Interviewer: The target is a DUF4279 domain-containing protein from Oxalobacteraceae.

Target sequence: MNIATLKVYGDEAAVADVRDGLPSEPESDWKKGDTSPTGRTRLDHGFYATLGTDPDPDALMRKVRAYLHECQARGISFDVAPIQAELRVAFSPAAPNQGASTLDFTLADLSLLLEMGIALSISS

Starting antibody Fv: VH: QVQLQQSGPRLVRPSQTLSLTCAISGDSTSTTPALYSWIRQSPSRGLEWLGRTSFLPDYPDDYAVSVKSRITVNPDTSRNQFTLQLNSVTPEDTALYYCARATALGKGSAPTIDYWGQGTLVTVSS VL: QSALTQPASVSGSPGQSITISCTGTSSSSWMIKRVSWYQQHPDKAPKVLLYEATKRPSGVSSRFSGSKSGNTASLTISGLQAEDQADYHCSSLDRKRGLVFGGGTKLTVL

Predicted complex (target, then binder):
């Protein structure tokens, strides 16, 4: 199962403005001073939003593009100095007998991430 | 310049389907996604957004809650047009119907309608 | 229930300035920062005047200006002219309702 998540963090007011415009409700959030899952004190405000889950990487990327296009159409920008955004993709290898599994980002996809101020993080 | 040309019947009987077409011409090579909407206007409710589509396959459609159970907006990429189908109409659906194009007019801005069709007055009556 | 509230009518004399308000019902300023304004003459389709509350597209007179404060966006028309007599609509995107419009404001030039 592959999962794409948007992490947004920074100043309280800027984070709240972005959160209020998102296409979906964030699944979790935190405030400055909260304890993170690793036991560290949060120095800022933030949230996670799931953009999609799918065992097929191509289907996952279609969900990611749809979500980011909707954010862009809502005028949501992450390149404002007091916030940062990361597209976090948890990528699972294909099952045996299915060959190599790839996660493809086109030049248009990379340009969209850059324009919106979104960093990319992929893990397996 | 972009032009939106509407066509379709002006009289529809109650319980039937209202179908309108919007043909798009002169669309520029903008790199910003364009959204295409149907909007209606009546004296009692003013301007009312009904729904939208896009010609991009990964861009979700969206519909107003008030009509969501009865509406379909379909893009037709090959003809550069999109349609409205509103099922089970009543006299309350009598209105002036517009198609519209919305784009981000500045970097990172929310979509703004920059072109409207000419309008089609649809009467729902026996 | 409208997410954006406008006065039903306003009036002014040629040469004056007038202001039309568009007020949100939410405590969030997100919608107000993204208000668009449209002018609609009788029997005509609306035409965009402003976007992002304050910005003018190419070809729109500088007599039209916008401002925002708290939960209210405002359209100001300076140097009022007879052809400014029209309906004015504000609009923004609501997460739950999609694209929403205010009730409209009829401007009469006396």
């Amino acid at each position: 199962m592959n999962i794409a998540t948007l992490k947004v963090y920074g100043d309280e007011a800027a984070v709240a403005d972005v959160r209020d415009g998102l296409p979906s409700e964030p699944e979790s959030d935190w405030k400055k001073g909260d304890t993170s899952p690793t036991g560290r004190t949060r120095l800022d405000h933030g949230f996670y939003a799931t953009l999609g889950t799918d065992p097929d990487p191509d289907a996952l990327m279609r969900k990611v593009r749809a979500y980011l296009h909707e954010c862009q159409a809502r005028g949501i920008s992450f390149d404002v100095a007091p916030i940062q955004a990361e597209l976090r993709v948890a990528f699972s290898p294909a099952a045996p007998n299915q060959g190599a599994s790839t996660l493809d980002f086109t030049l248009a996809d990379l340009s969209l991430l850059l324009e919106m101020g979104i960093a990319l993080s992929i893990s397996s | 310049q972009v032009q939106l040309q509407q066509s379709g019947p002006r009289l529809v009987r109650p319980s039937q389907t209202l179908s309108l077409t919007c043909a798009i011409s002169g669309d520029s090579t903008s790199t910003t996604p364009a959204l295409y909407s149907w909007i209606r206007q009546s004296p009692s409710r003013g301007l009312e957004w009904l729904g939208r589509t896009s010609f991009l396959p990964d861009y979700p459609d969206d519909y107003a809650v008030s009509v969501k159970s009865r509406i379909t907006v379909n893009p037709d990429t090959s003809r550069n047009q999109f349609t409205l189908q509103l099922n089970s109409v009543t006299p309350e659906d009598t209105a002036l119907y517009y198609c519209a194009r919305a784009t981000a007019l500045g970097k990172g801005s929310a979509p703004t309608i920059d072109y409207w069709g000419q309008g089609t007055l649809v009467t729902v009556s026996s | 229930q409208s997410a954006l509230t406008q006065p039903a009518s306003v009036s002014g004399s040629p040469g004056q300035s007038i202001t039309i308000s568009c007020t949100g019902t939410s405590s969030s300023s997100w919608m107000i920062k993204r208000v668009s304004w449209y002018q609609q003459h009788p029997d005509k389709a609306p035409k965009v005047l402003l976007y992002e509350a304050t910005k003018r597209p190419s070809g729109v007179s500088s007599r039209f200006s916008g401002s925002k404060s708290g939960n209210t966006a405002s359209l100001t028309i300076s140097g009022l002219q007879a052809e400014d007599q029209a309906d004015y609509h504000c609009s923004s995107l609501d997460r739950k309702r999609g694209l929403v419009f205010g009730g409209g404001t009829k401007l009469t030039v006396l």

Designer: All structures here are predictions, and every binding outcome is computed from their interfaces, not measured.

Interviewer: Numbering each chain sequentially, the first replacement is VH's partner chain change, VL R95I. What does it do?

Designer: This CDR-L3 arginine forms a salt bridge with target E25 and hydrogen bonds to the backbone of D20 and L22. Isoleucine brings a predicted gain, and this design becomes the parent. The new side chain rests against target G21 and R74, suggesting that a compact, nonpolar group suits the spot. VH K107 also gains a salt bridge to target D79.

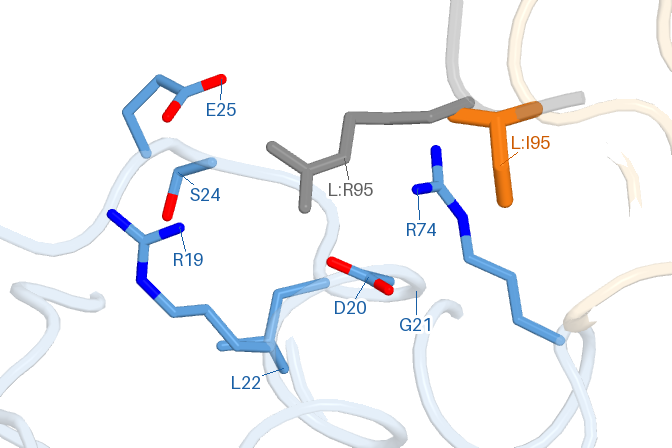
VL R95I, with the old side chain gray, the new one orange, and target residues including G21, E25 and R74 blue. Only one of the repeated predictions is pictured each time, with dashes for its possible hydrogen bonds; a bond that most other predictions lack is treated as absent in the text.

Interviewer: What about VL I95Y?

Designer: Trading the isoleucine beside target G21 and R74 for tyrosine lowers predicted affinity. The ring only grazes R74, and VL W30 loses a hydrogen bond to the target's D17 backbone. Tyrosine may be too bulky, and isoleucine stays.

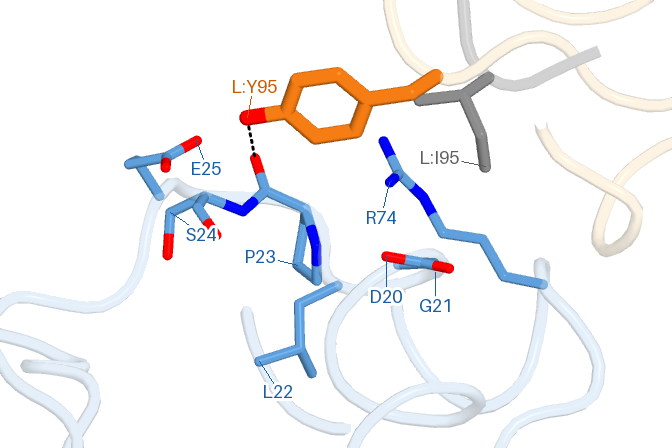
VL I95Y near target G21 and R74.

Interviewer: How do VH R52L and D58A fare together?

Designer: In CDR-H2, R52 pairs with target E70, while D58 lies against target R62 and R65, forming a salt bridge with the latter. The predicted loss is large, and no reliable pose emerges. Removing two complementary charges is the likely cause, though their shares cannot be separated.

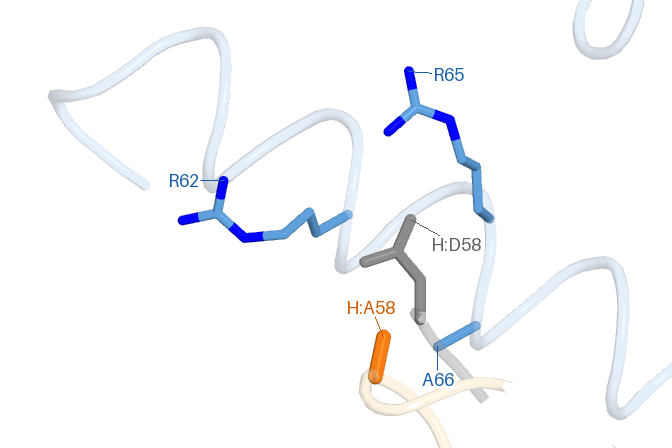
VH D58A, overlaid on the parent's pose, with target R62, R65 and A66.

Interviewer: And VH G108A?

Designer: This CDR-H3 glycine brushes target G75 and S77. The alanine variant is predicted to bind worse. It gains hydrogen bonds, including one between its backbone and that of target G75, but VH D58 loses its packing with target R62, as does VH P111 with target A73. Perhaps glycine's flexibility lets the interface settle better.

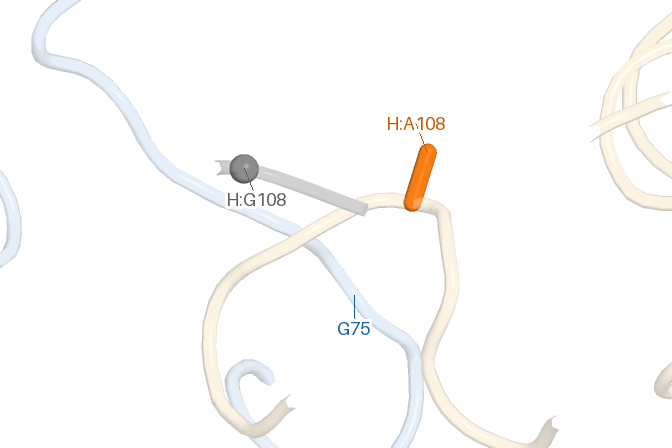
VH G108A and target G75, with the parent overlaid on the new pose.

Interviewer: What happens with VL S28N?

Designer: The serine, in CDR-L1, has no lasting contact with the target. Predicted affinity is about unchanged, so the parent stands. Asparagine makes no steady contact either, which probably explains the indifference.

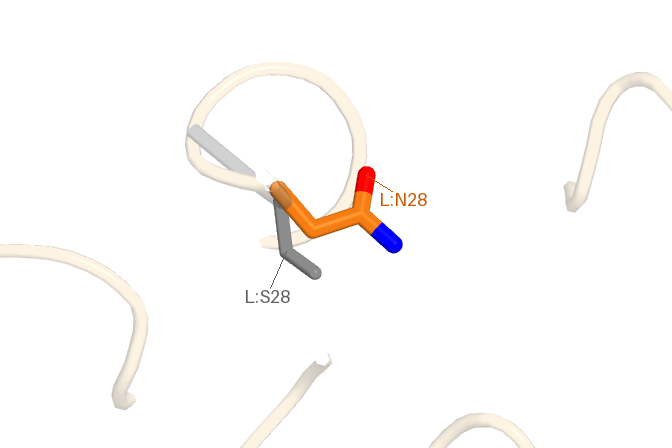
VL S28N, with no target residue close enough to show.

Interviewer: The next step is VH S109R.

Designer: That CDR-H3 serine lightly touches target G75. Predicted affinity falls sharply. Arginine makes a backbone hydrogen bond with G75, so the contacts do not explain the loss.

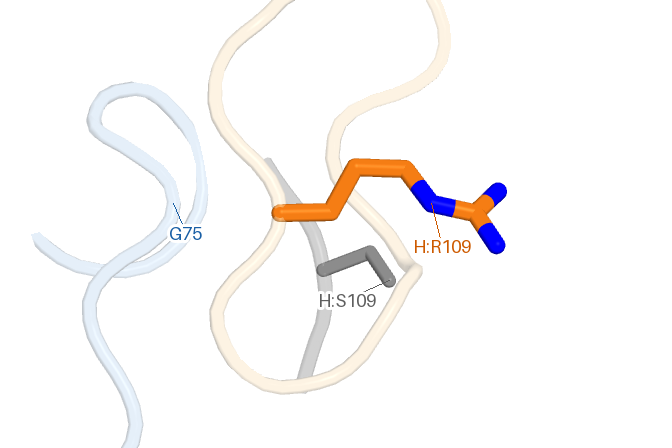
VH S109R beside target G75.

Interviewer: What does VL L93N do?

Designer: The CDR-L3 leucine leans on target R74, and replacing it gives a predicted loss. Asparagine only skims target A73, and VL W30 stops packing against target D20, although VL R34 gains a hydrogen bond to the target's G75 backbone. Leucine probably suits the hydrocarbon stem of R74 better than a polar amide does.

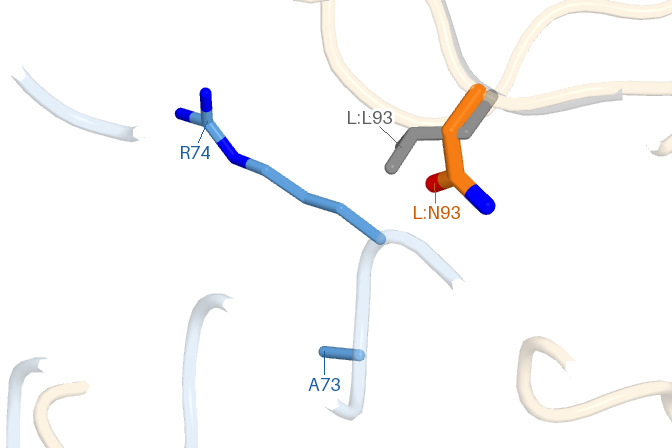
VL L93N with target A73 and R74.

Interviewer: Suppose VH Y59R comes with VH G108Y.

Designer: The CDR-H2 tyrosine sits against target H69, and the glycine grazes target G75 and S77. This pair is predicted to bind far worse, with no dependable pose. Lost aromatic packing, crowding in CDR-H3, or both could be responsible.

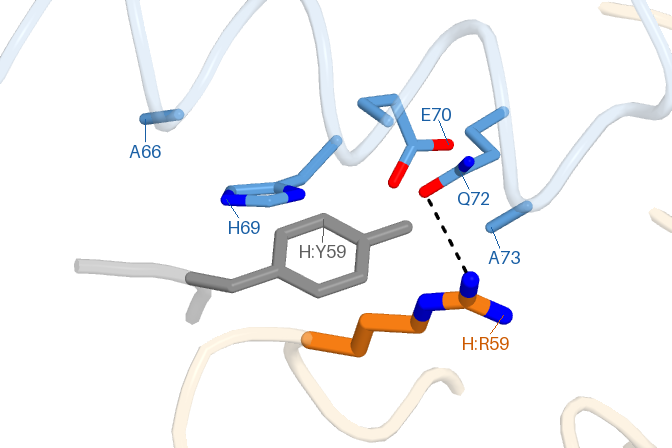
VH Y59R near target H69, E70 and Q72.

Interviewer: How about VH P111Y with VL S28N?

Designer: The CDR-H3 proline contacts target A73, while the serine has no steady partner. Predicted affinity rises, and both replacements enter the parent. Tyrosine keeps the A73 contact and adds a hydrogen bond to target E70. VH A110 also engages A73, though VH K107 loses its salt bridge. Since VL S28N alone makes little difference and still has no stable contact, tyrosine is the likelier contributor.

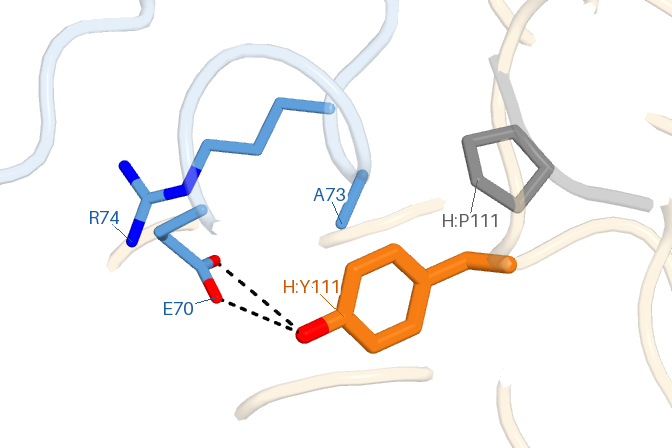
VH P111Y with target E70, A73 and R74, the earlier binder overlaid on the new pose.

Interviewer: What follows from VH S109K plus VL I95F?

Designer: The serine now brushes target A73, R74 and G75, and the isoleucine rests on target G21. The result is a large predicted loss, without a trustworthy pose. Both positions may have little tolerance for these larger side chains, as earlier steps suggest, but neither can be singled out.

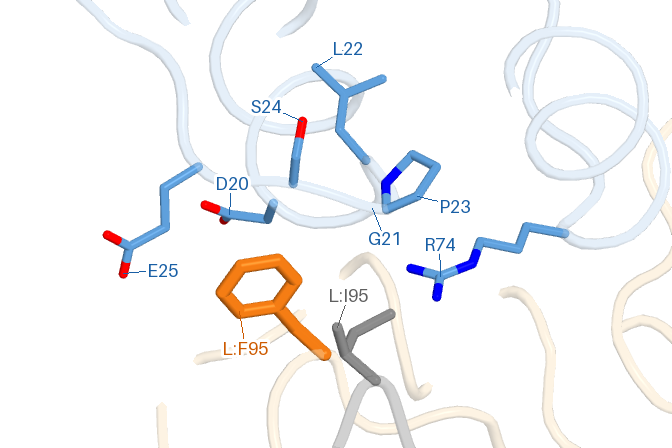
VL I95F near target G21 and R74.

Interviewer: And the reversion VH Y111P, alongside VH T112V?

Designer: The tyrosine engages target E70 and A73, while the neighboring threonine has no regular contact. This variant is predicted to bind worse. Proline still meets A73, but the pose shifts, parting VH Y59 from target E70 and VH L56 from target H69. A looser hold on that helix may be the reason, with either replacement contributing.

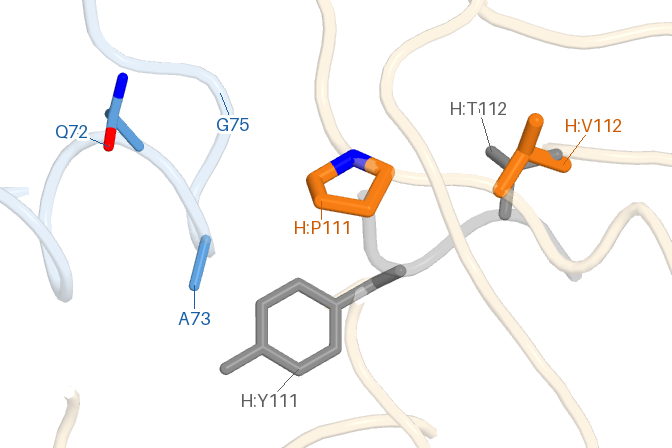
VH Y111P and T112V with target Q72, A73 and G75, the parent overlaid on the new pose.

Interviewer: What of VH P60G with VH G106T?

Designer: The CDR-H2 proline just reaches target A66, and the CDR-H3 glycine just reaches target Q72. Predicted binding stays about level, and the parent is retained. Neither new residue holds a contact. Gains around target A73 to G75 may offset losses at H69 and E70.

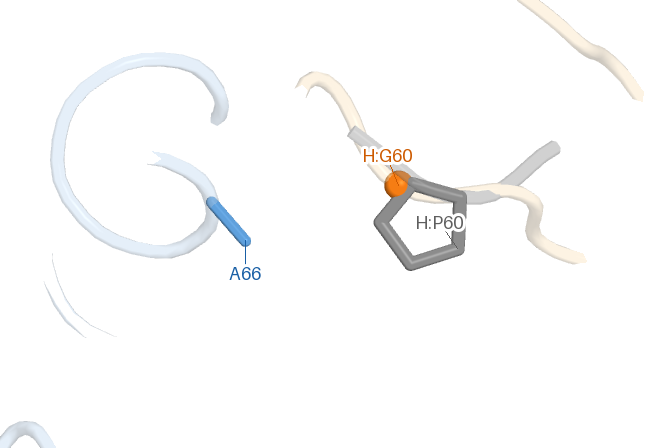
VH P60G beside target A66.

Interviewer: This step combines VH Y59L and VH Y111P.

Designer: Both tyrosines hydrogen-bond to target E70, with VH Y59 also lying against target H69 and E70, and VH Y111 against target A73. Predicted affinity hardly moves, so the parent keeps its tyrosines. Leucine preserves the packing on H69 and E70, proline meets target Q72 and A73, and VH L35 reaches A73 too. That packing may compensate for lost polar contacts, including the VH D58 salt bridge.

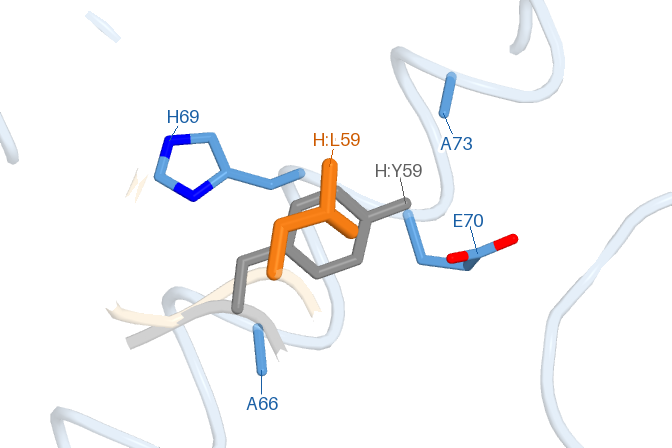
VH Y59L with target A66, H69, E70 and A73.

Interviewer: What does VH Y36W change?

Designer: This CDR-H1 tyrosine has no steady contact with the target. Tryptophan gives a large predicted gain and joins the parent. It has no steady contact either, but VH P33 now meets target H69, and VH L35 and A104 meet target A73, which VH A110 releases. The bigger ring plausibly acts indirectly, repositioning the surrounding loops.

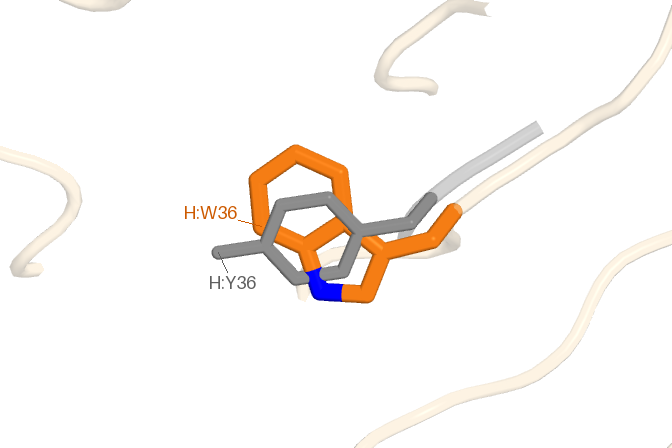
VH Y36W, with no target residue near enough to draw.

Interviewer: How does VL W30N fare?

Designer: This CDR-L1 tryptophan spans target D17, D20, G21 and R74, and hydrogen-bonds to the D17 backbone. Predicted affinity falls steeply. Asparagine retains only D20, and VH contacts rearrange, with VH K107 losing the salt bridge to target D79 that it has regained in this parent. A small amide probably cannot cover so broad a patch.

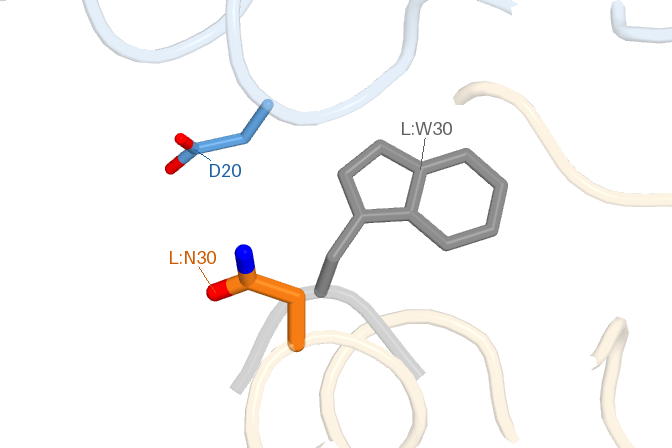
VL W30N and target D20, with the parent overlaid on the new pose.

Interviewer: And VL W30H?

Designer: Starting from the same tryptophan contacts, histidine is predicted to bind far worse. It holds no lasting contact, and VH P33, A104 and K107 lose packing too. Aromatic character alone seems insufficient without tryptophan's size and reach.

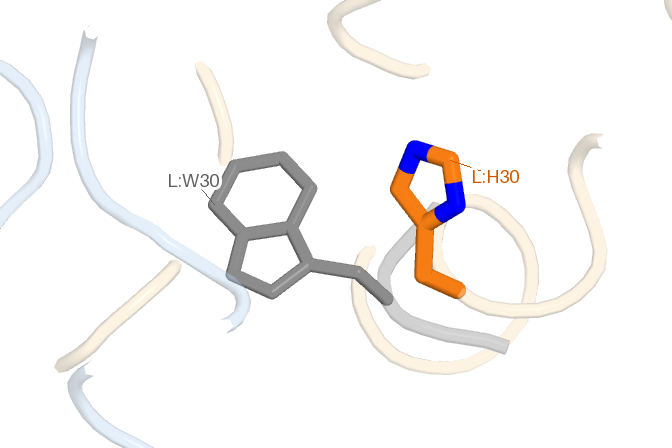
VL W30H, with the parent overlaid on the new pose and no target residue close enough to show.

Interviewer: Which design is best overall?

Designer: The one carrying VH Y36W and P111Y with VL S28N and R95I. It has a confidently modelled interface and is predicted to bind far better than the start.

Its sequence: VH: QVQLQQSGPRLVRPSQTLSLTCAISGDSTSTTPALWSWIRQSPSRGLEWLGRTSFLPDYPDDYAVSVKSRITVNPDTSRNQFTLQLNSVTPEDTALYYCARATALGKGSAYTIDYWGQGTLVTVSS VL: QSALTQPASVSGSPGQSITISCTGTSSNSWMIKRVSWYQQHPDKAPKVLLYEATKRPSGVSSRFSGSKSGNTASLTISGLQAEDQADYHCSSLDIKRGLVFGGGTKLTVL

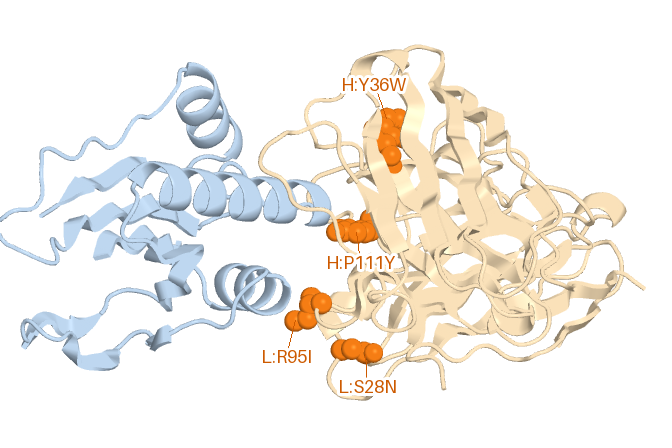
The whole final complex, with the target pale blue, the binder pale orange, and side chains that differ from the start as orange spheres.

Interviewer: So what does this target want from a binder?

Designer: The predictions favor nonpolar cover for target G21 and R74: a broad tryptophan at VL 30, leucine at VL 93 and a compact isoleucine at VL 95. Complementary charges surround the contact, with VL K33 and R34 facing target D17, VH R52 facing E70, VH D58 facing R65 and VH K107 facing D79, though no step isolates one of these pairs.

Along the target helix from H69 to A73, they favor close packing. Tyrosines at VH 59 and 111 supply it, although leucine and proline together do about as well, and tryptophan at VH 36 appears to support it indirectly. They argue against enlarging VH G108, putting long cationic side chains at VH 109 or aromatic rings at VL 95, shrinking VL W30, or removing the charges at VH 52 and 58 together.